Designing a minibinder against the iron-chelate-transporting ATPase of Syntrophaceticus schinkii

Target sequence: MELINSGPTVYVLGGAGSGAPLYRFLNKCGFSIMTGVLHENDIDYHVGKALGARVIGEKAFEEISDQSFNKAVLLSQQVPYIVESGYPVGSFNRRNVDLTRHLLAYDKVIYSLRSSEEAGMLYGKDSAKMVFCPNYSNLLKKLKKYIP

Starting minibinder: MNEESRRLFAAMDPSDKRFVIHLVEEVIETDNLKLLKVVAKDFKAGEDLFDPDDPFYDDSMVEFLELLVEEFGNDENPREGLADILKELRERQ

This is the structural model for those sequences.
Amino acid sequence: MELINSGPTVYVLGGAGSGAPLYRFLNKCGFSIMTGVLHENDIDYHVGKALGARVIGEKAFEEISDQSFNKAVLLSQQVPYIVESGYPVGSFNRRNVDLTRHLLAYDKVIYSLRSSEEAGMLYGKDSAKMVFCPNYSNLLKKLKKYIP
Amino acid sequence: MNEESRRLFAAMDPSDKRFVIHLVEEVIETDNLKLLKVVAKDFKAGEDLFDPDDPFYDDSMVEFLELLVEEFGNDENPREGLADILKELRERQ
């Protein structure tokens, strides 16, 4: 069984271990999880797979291909929810910054666990389009109307 | 497994039990004890994001992972011991 939950899909913009507790939390809430554009060397690639998430990424020693990135753009635009962890940006998750910029330009609503100050440094004025959530309970309240 | 680890596993909800089993499988498959250590640390750090009133809050899994790291953190050849753990976890699931 590859799917753990039947609830709506959340696309997680994660990396560097910050996704692990977020995946667990969302999974317990009943969401299906998709995540992406992570190299195999990013720990959140493996945690996502262990939780049954659909992980879009590349094996170690390969750059994230444009094909994988474009797949992630297409799929993340189609899901009802986008959640950003407060991941530290590094070489194995860098394309998540580009994907976030794409989604903000597309006017997709992103629920973020970053501080607004960090988001401003990464995304500039477009960070004003984000919905900032200080903790998991706050995030759940904003998503909960779509979970039975 | 020791008695405390068994107690912690028994207290987990089914999704946490599935996660622990899959994590141990991945650690064995990739021969990567660092994966276990980093995951345990990351889940511990994530506890600060839980509201005390969160109905899903439960630290049994975090405590279990910390015990597993303590047992295998200095083990030069943890694969057989982890395989024994995995067998027992599957039986107790």

Every structure and every effect on binding described here comes from computation rather than experiment.

1. We begin with p.Asp16Lys + p.Leu23Met in the binder's second helix. Asp16 forms salt bridges with target Arg24 and Lys28, while Leu23 only grazes target Ala50. The calculation strongly disfavors this mutant and cannot place it reliably on the target. Putting a positive charge beside two others is the likely problem, although the methionine may contribute. The starting sequence remains our working design.

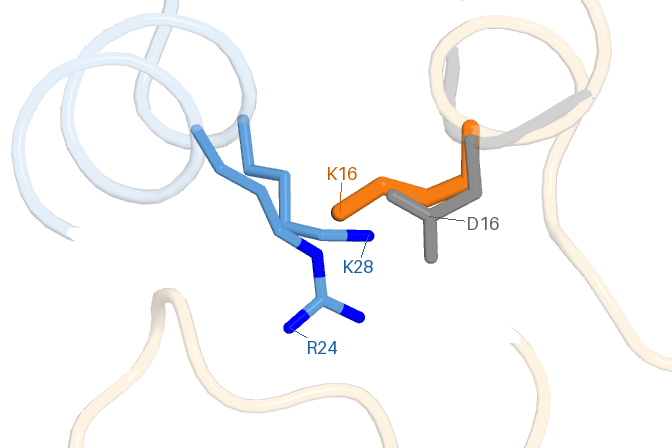
The p.Asp16Lys mutation, laid onto the earlier pose beside target Arg24 and Lys28, with the old side chain gray, the new one orange and target residues blue. Dashes in these pictures mark polar contacts in a single prediction; the description keeps to bonds found in a majority of the models.

2. Next, consider p.Arg18Leu + p.His22Asn + p.Val39Leu + p.Asp51Leu. On the target, Arg18 brushes Ile4, His22 rests on Ala50, Val39 just reaches Ile43 and Val47, and Asp51 lies against Ser137. Predicted binding is improved, and we keep all four mutations. Leu18 now meets target Leu3, Leu39 settles against Ile43 and Val47, and Leu51 contacts Asn135. Asn22 stays on target Ala50 and adds a hydrogen bond to its backbone. Fuller nonpolar contact and the new bond plausibly help, but we cannot divide the credit.

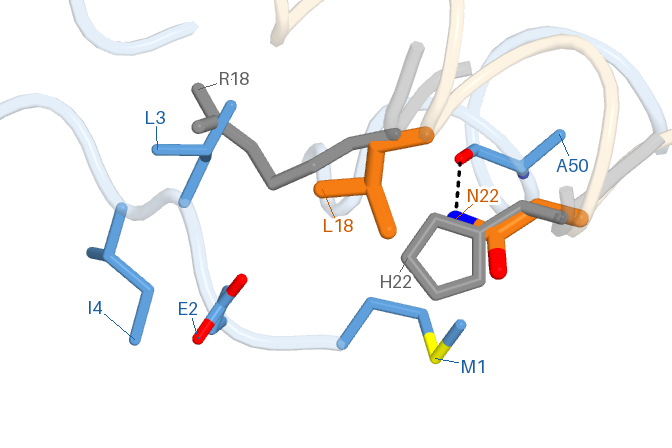
The p.His22Asn and p.Arg18Leu mutations, with target Leu3, Ile4 and Ala50.

3. Now take p.Asp16Pro + p.Phe19Leu + p.Val38Ala + p.Gly46Ala. Asp16 holds its two salt bridges, Phe19 covers target Ala50 and Leu51, Val38 touches target Ile43, and Gly46 skims target Pro21 and Tyr136. Predicted affinity decreases sharply, so the working design stands. No dependable complex emerges. Proline removes the charge and can distort a helix, and two nonpolar side chains shrink, so several causes are possible.

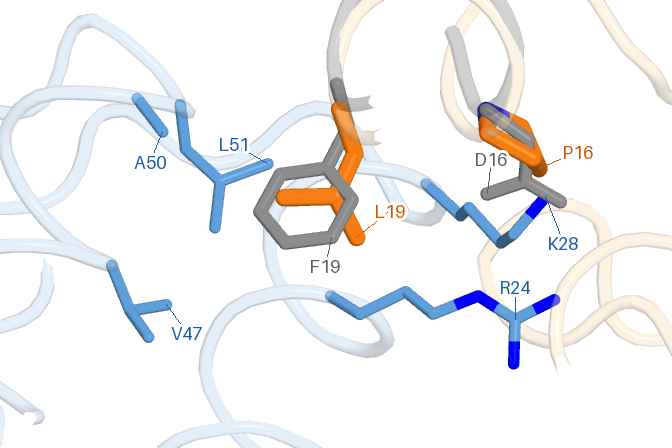
The p.Phe19Leu and p.Asp16Pro mutations, overlaid on the earlier pose near target Arg24, Lys28, Ala50 and Leu51.

4. In p.Leu35Val + p.Met61Phe, we replace a leucine lying against target Ile43 and His46 and a methionine lying against target Arg24. Predicted binding is essentially unchanged, and neither mutation is kept. Both new side chains retain those partners. Elsewhere, binder Leu49 loses target Tyr136, while binder Asp53 gains a hydrogen bond to that tyrosine's backbone and binder Ser15 gains one to target Lys28. The gains and losses may simply balance.

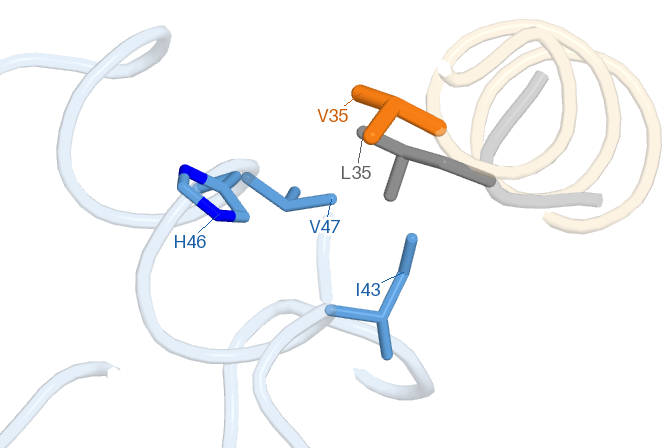
The p.Leu35Val mutation, with target Ile43, His46 and Val47.

5. Our next mutant is p.Asp13His + p.Leu35Val + p.Phe43Leu + p.Asp58Asn. Asp13 pairs with target Lys28, and Leu35 touches target Ile43 and His46. Phe43 spans target Ala20, Pro21 and Arg24, and Asp58 has a backbone hydrogen bond with that arginine. The mutant is predicted to bind far more weakly and is set aside. His13 touches the lysine without a salt bridge, Leu43 no longer reaches the arginine, and Val35 only grazes target Val47; Asn58 preserves the hydrogen bond. Since Val35 was tolerated in mutant 4, suspicion falls on the lost ring and the two lost negative charges.

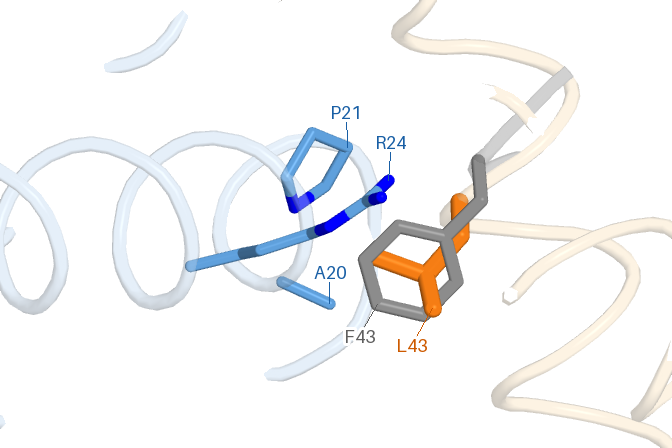
The p.Phe43Leu mutation, with target Ala20, Pro21 and Arg24.

6. Then comes p.Pro14Val + p.Asp16Glu + p.Glu26Thr + p.Phe43Lys. Pro14 brushes target Leu3, Glu26 hydrogen-bonds to target His46, and Asp16 and Phe43 both engage target Arg24. The combination is predicted to weaken binding greatly, and we leave it behind. Its position on the target is uncertain. Glutamate conserves the charge at 16, but lysine at 43 would bring a positive charge to a mostly nonpolar patch beside the arginine, which seems a poor match.

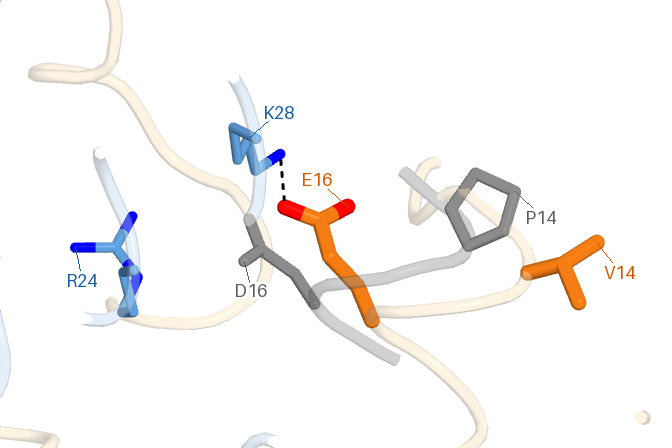
The p.Asp16Glu and p.Pro14Val mutations, with target Arg24 and Lys28.

7. With p.Asn22Leu + p.Phe56Asp, we alter the asparagine bonded to target Ala50 and a loop phenylalanine that contacts target Phe25, Lys28 and Cys29. Predicted affinity stays about the same, as does the working design. Leu22 touches the alanine without the hydrogen bond, Asp56 finds no lasting partner, and binder Leu51 picks up target Ser137. The contacts do not explain why losing so much costs so little.

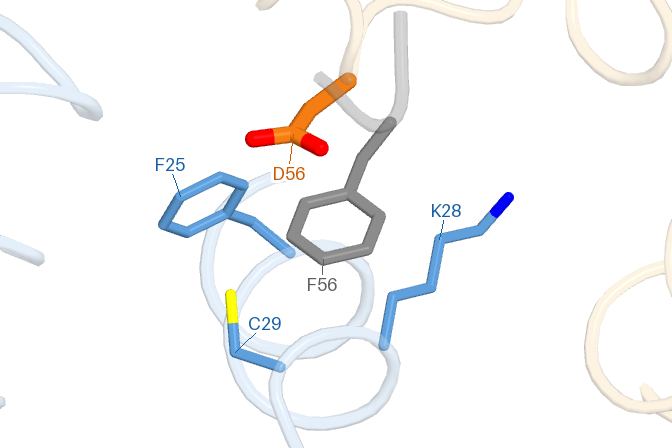
The p.Phe56Asp mutation, with target Phe25, Lys28 and Cys29.

8. We turn to p.Ser15Met + p.Thr30Leu + p.Gly46Ala. All three original residues make only glancing contact with the target: Ser15 with Leu3, Asn27 and Lys28, Thr30 with His46, and Gly46 with Pro21 and Tyr136. The calculation favors this mutant, which becomes the working design. Met15 now lies against all three of its neighbors, Leu30 against the histidine, and Ala46 against the proline. Binder Phe19 also shifts from target Ala50 toward Arg24 and Asn27. Larger nonpolar side chains probably fill gaps around the interface. Notice that Ala46 also appeared in mutant 3, so it is unlikely to explain that loss alone.

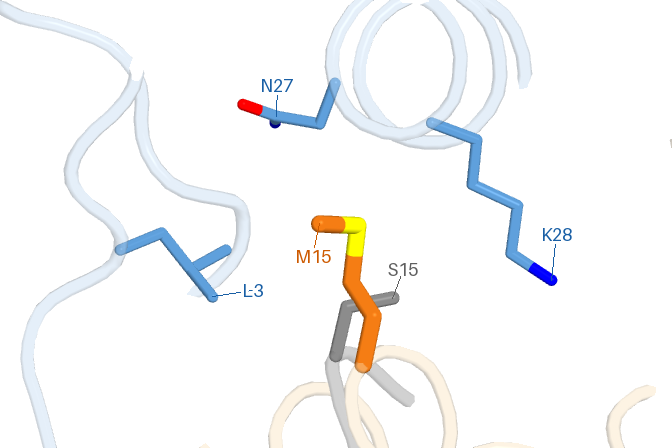
The p.Ser15Met mutation, with target Leu3, Asn27 and Lys28.

9. Consider p.Leu39Ala + p.Leu51Val, where Leu39 contacts target Val47 and Leu51 contacts target Asn135 and Ser137. Predicted binding is reduced, and both leucines stay. Ala39 falls short of the target, Val51 keeps only the asparagine, and binder Phe19 loses target Arg24 and Asn27. The extra reach of leucine appears useful at one or both positions.

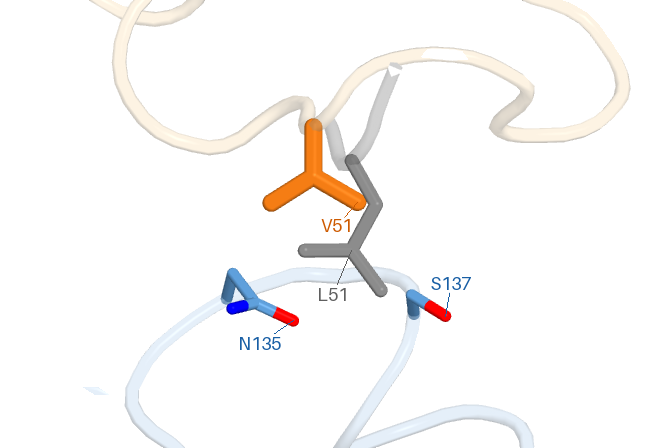
The p.Leu51Val mutation, with target Asn135 and Ser137.

10. Next is p.Leu35Met + p.Ser60Asn. By now Leu35 only skims target Ile43 and Val47, and Ser60 has no persistent partner on the target. This pair is predicted to strengthen binding, and we carry both forward. Met35 rests against the isoleucine, while Asn60 still makes no regular contact. Binder Phe19 gains target Ile4 as binder Leu18 loses target Leu3. The longer, flexible methionine may close a gap, though an indirect effect of Asn60 remains possible.

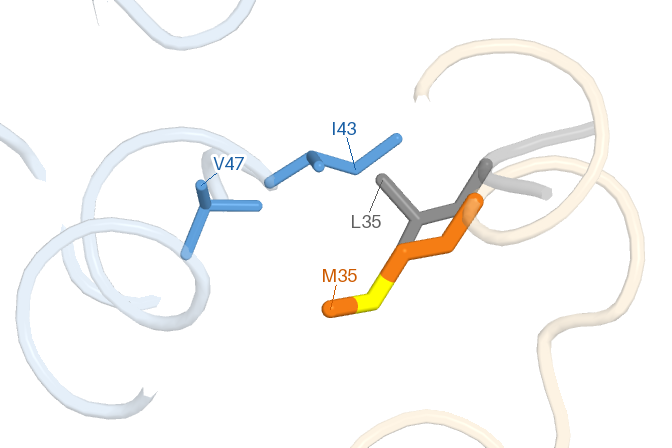
The p.Leu35Met mutation, with target Ile43 and Val47.

11. Now we have p.Leu18His + p.Asn32Gln + p.Phe43Val + p.Asp58Tyr. Leu18 sits clear of the target, and Asn32 grazes target Ile43. Phe43 covers target Ala20, Pro21 and Arg24, with Asp58 hydrogen-bonded to the last. The mutant is strongly disfavored by the calculation, and we discard it. His18 and Gln32 make only marginal contacts, and Val43 keeps just the proline. Tyr58 touches the arginine without the bond, which passes to binder Phe56, and binder Met61 loses the arginine altogether. Thinner coverage of this target helix is a likely cause.

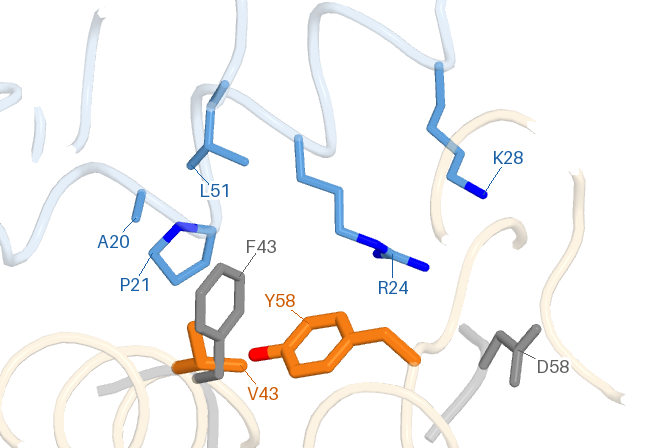
The p.Phe43Val and p.Asp58Tyr mutations, with target Ala20, Pro21 and Arg24.

12. In p.Asp16Ser + p.Leu30Met, the starting points are the salt bridges to target Arg24 and Lys28 and the leucine's contact with target His46. Predicted affinity decreases steeply, so we adopt neither mutation. Met30 still touches the histidine, but Ser16 offers only a hydrogen bond to the arginine. The binder shifts, and its Met15 and Phe19 lose contacts. With the partner of position 30 preserved, this is our clearest suggestion that the charge at 16 anchors the complex.

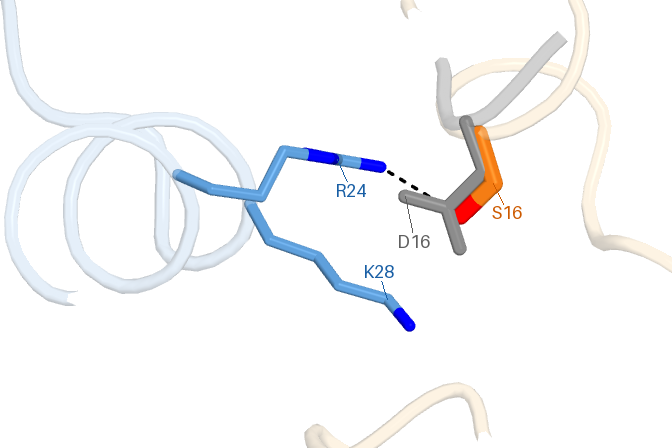
The p.Asp16Ser mutation, with target Arg24 and Lys28.

13. Take p.Asp13Ala + p.Asn22Asp + p.Phe43Tyr + p.Leu49Met. On the target, Asp13 pairs with Lys28, Asn22 bonds to Ala50, and Phe43 covers the patch around Pro21. Leu49 lies against target Tyr136, their backbones hydrogen-bonded. Predicted binding is greatly reduced, and the working design is retained. The model gives no trustworthy arrangement to inspect. A salt bridge is necessarily gone, and the tyrosine hydroxyl may fit poorly, but we cannot isolate a cause.

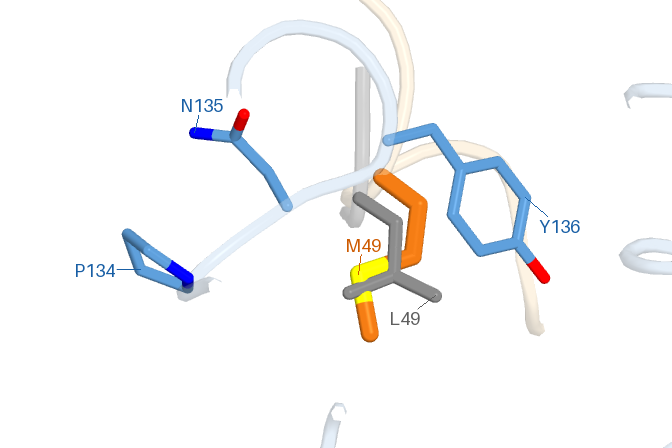
The p.Leu49Met mutation, with target Pro134, Asn135 and Tyr136.

14. We move to p.Phe19Leu + p.Leu39Gln + p.Asp54Leu. Phe19 reaches target Ile4, Arg24, Asn27 and Leu51, Leu39 meets target Val47, and Asp54 brushes target Ser137. The mutant is predicted to bind much more weakly and goes no further. Again, the docking is unresolved. Leucine probably cannot span the ring's four partners, and glutamine brings a polar group to a nonpolar contact.

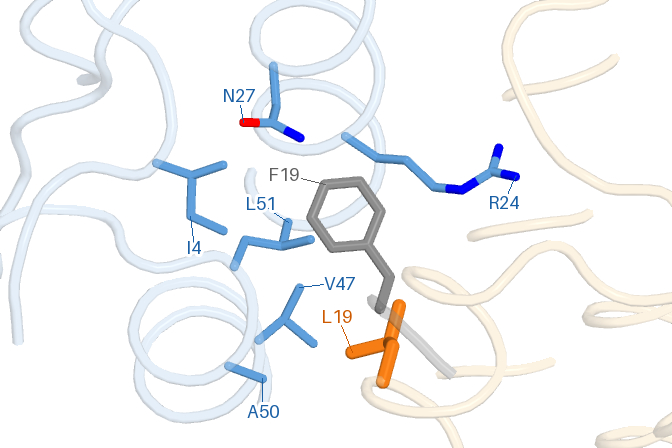
The p.Phe19Leu mutation, with target Ile4, Arg24, Asn27 and Leu51.

15. Now consider p.Leu39Ala + p.Asp42Ala + p.Phe43His + p.Leu51Asp. On the target, Leu39 touches Val47, Asp42 touches Gly17, Phe43 covers Ala20, Pro21 and Arg24, and Leu51 meets Asn135 and Ser137. The calculation disfavors this mutant by a wide margin, and we keep none of it. Ala39 loses contact, Ala42 touches the proline instead of the glycine, His43 misses the arginine, and Asp51 only skims its neighbors. Binder Leu23 also releases target Ala50 and Leu51. Losing nonpolar surface at several sites probably adds up.

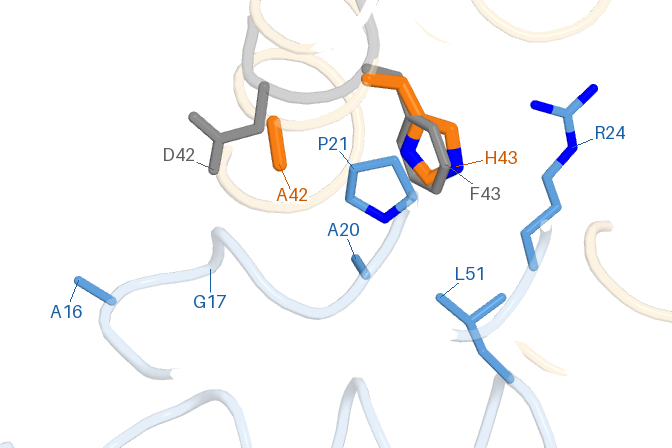
The p.Phe43His and p.Asp42Ala mutations, with target Gly17, Ala20, Pro21 and Arg24.

Our best design is therefore mutant 10, which includes the mutations of mutants 2 and 8. It is predicted to bind far more tightly than the start, with a confidently modelled interface.

Final minibinder: MNEESRRLFAAMDPMDKLFVINLVEEVIELDNLKMLKVLAKDFKAAEDLFLPDDPFYDDNMVEFLELLVEEFGNDENPREGLADILKELRERQ

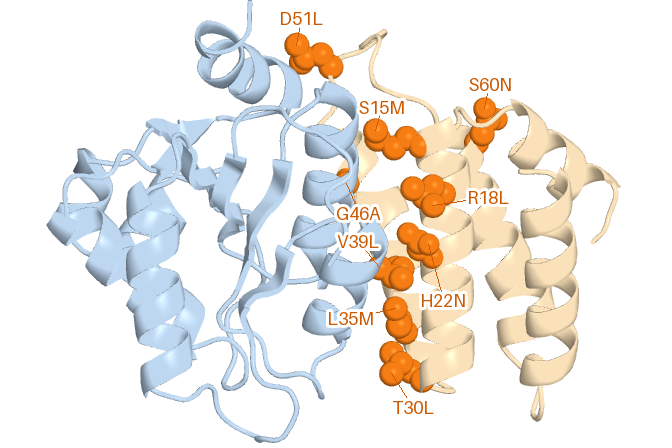
The final complex, with the target pale blue, the binder pale orange and side chains that differ from the start as orange spheres.

So what does this target want? The predictions favor negative charge facing its Arg24 and Lys28, supplied by binder Asp16 and Asp13. They also favor two phenylalanines: binder Phe43 over target Ala20, Pro21 and Arg24, and binder Phe19 among target Ile4, Arg24, Asn27 and Leu51. Every mutant altering any of these four positions fares much worse in the calculation, though always with other mutations present.

Around that center, the predictions favor nonpolar side chains large enough to reach the target: binder Met15 at Asn27 and Lys28, Leu30 at His46, Met35 at Ile43, Leu39 at Val47, Ala46 at Pro21, and Leu51 at Asn135 and Ser137. Binder Asn22 and Leu49 add hydrogen bonds to the target backbone, although neither bond appears essential, and positions 56 and 61 seem to tolerate change. What the predictions advise against is removing or reversing the aspartate charges, replacing the two central rings, and putting small or polar side chains at binder positions 39 and 51.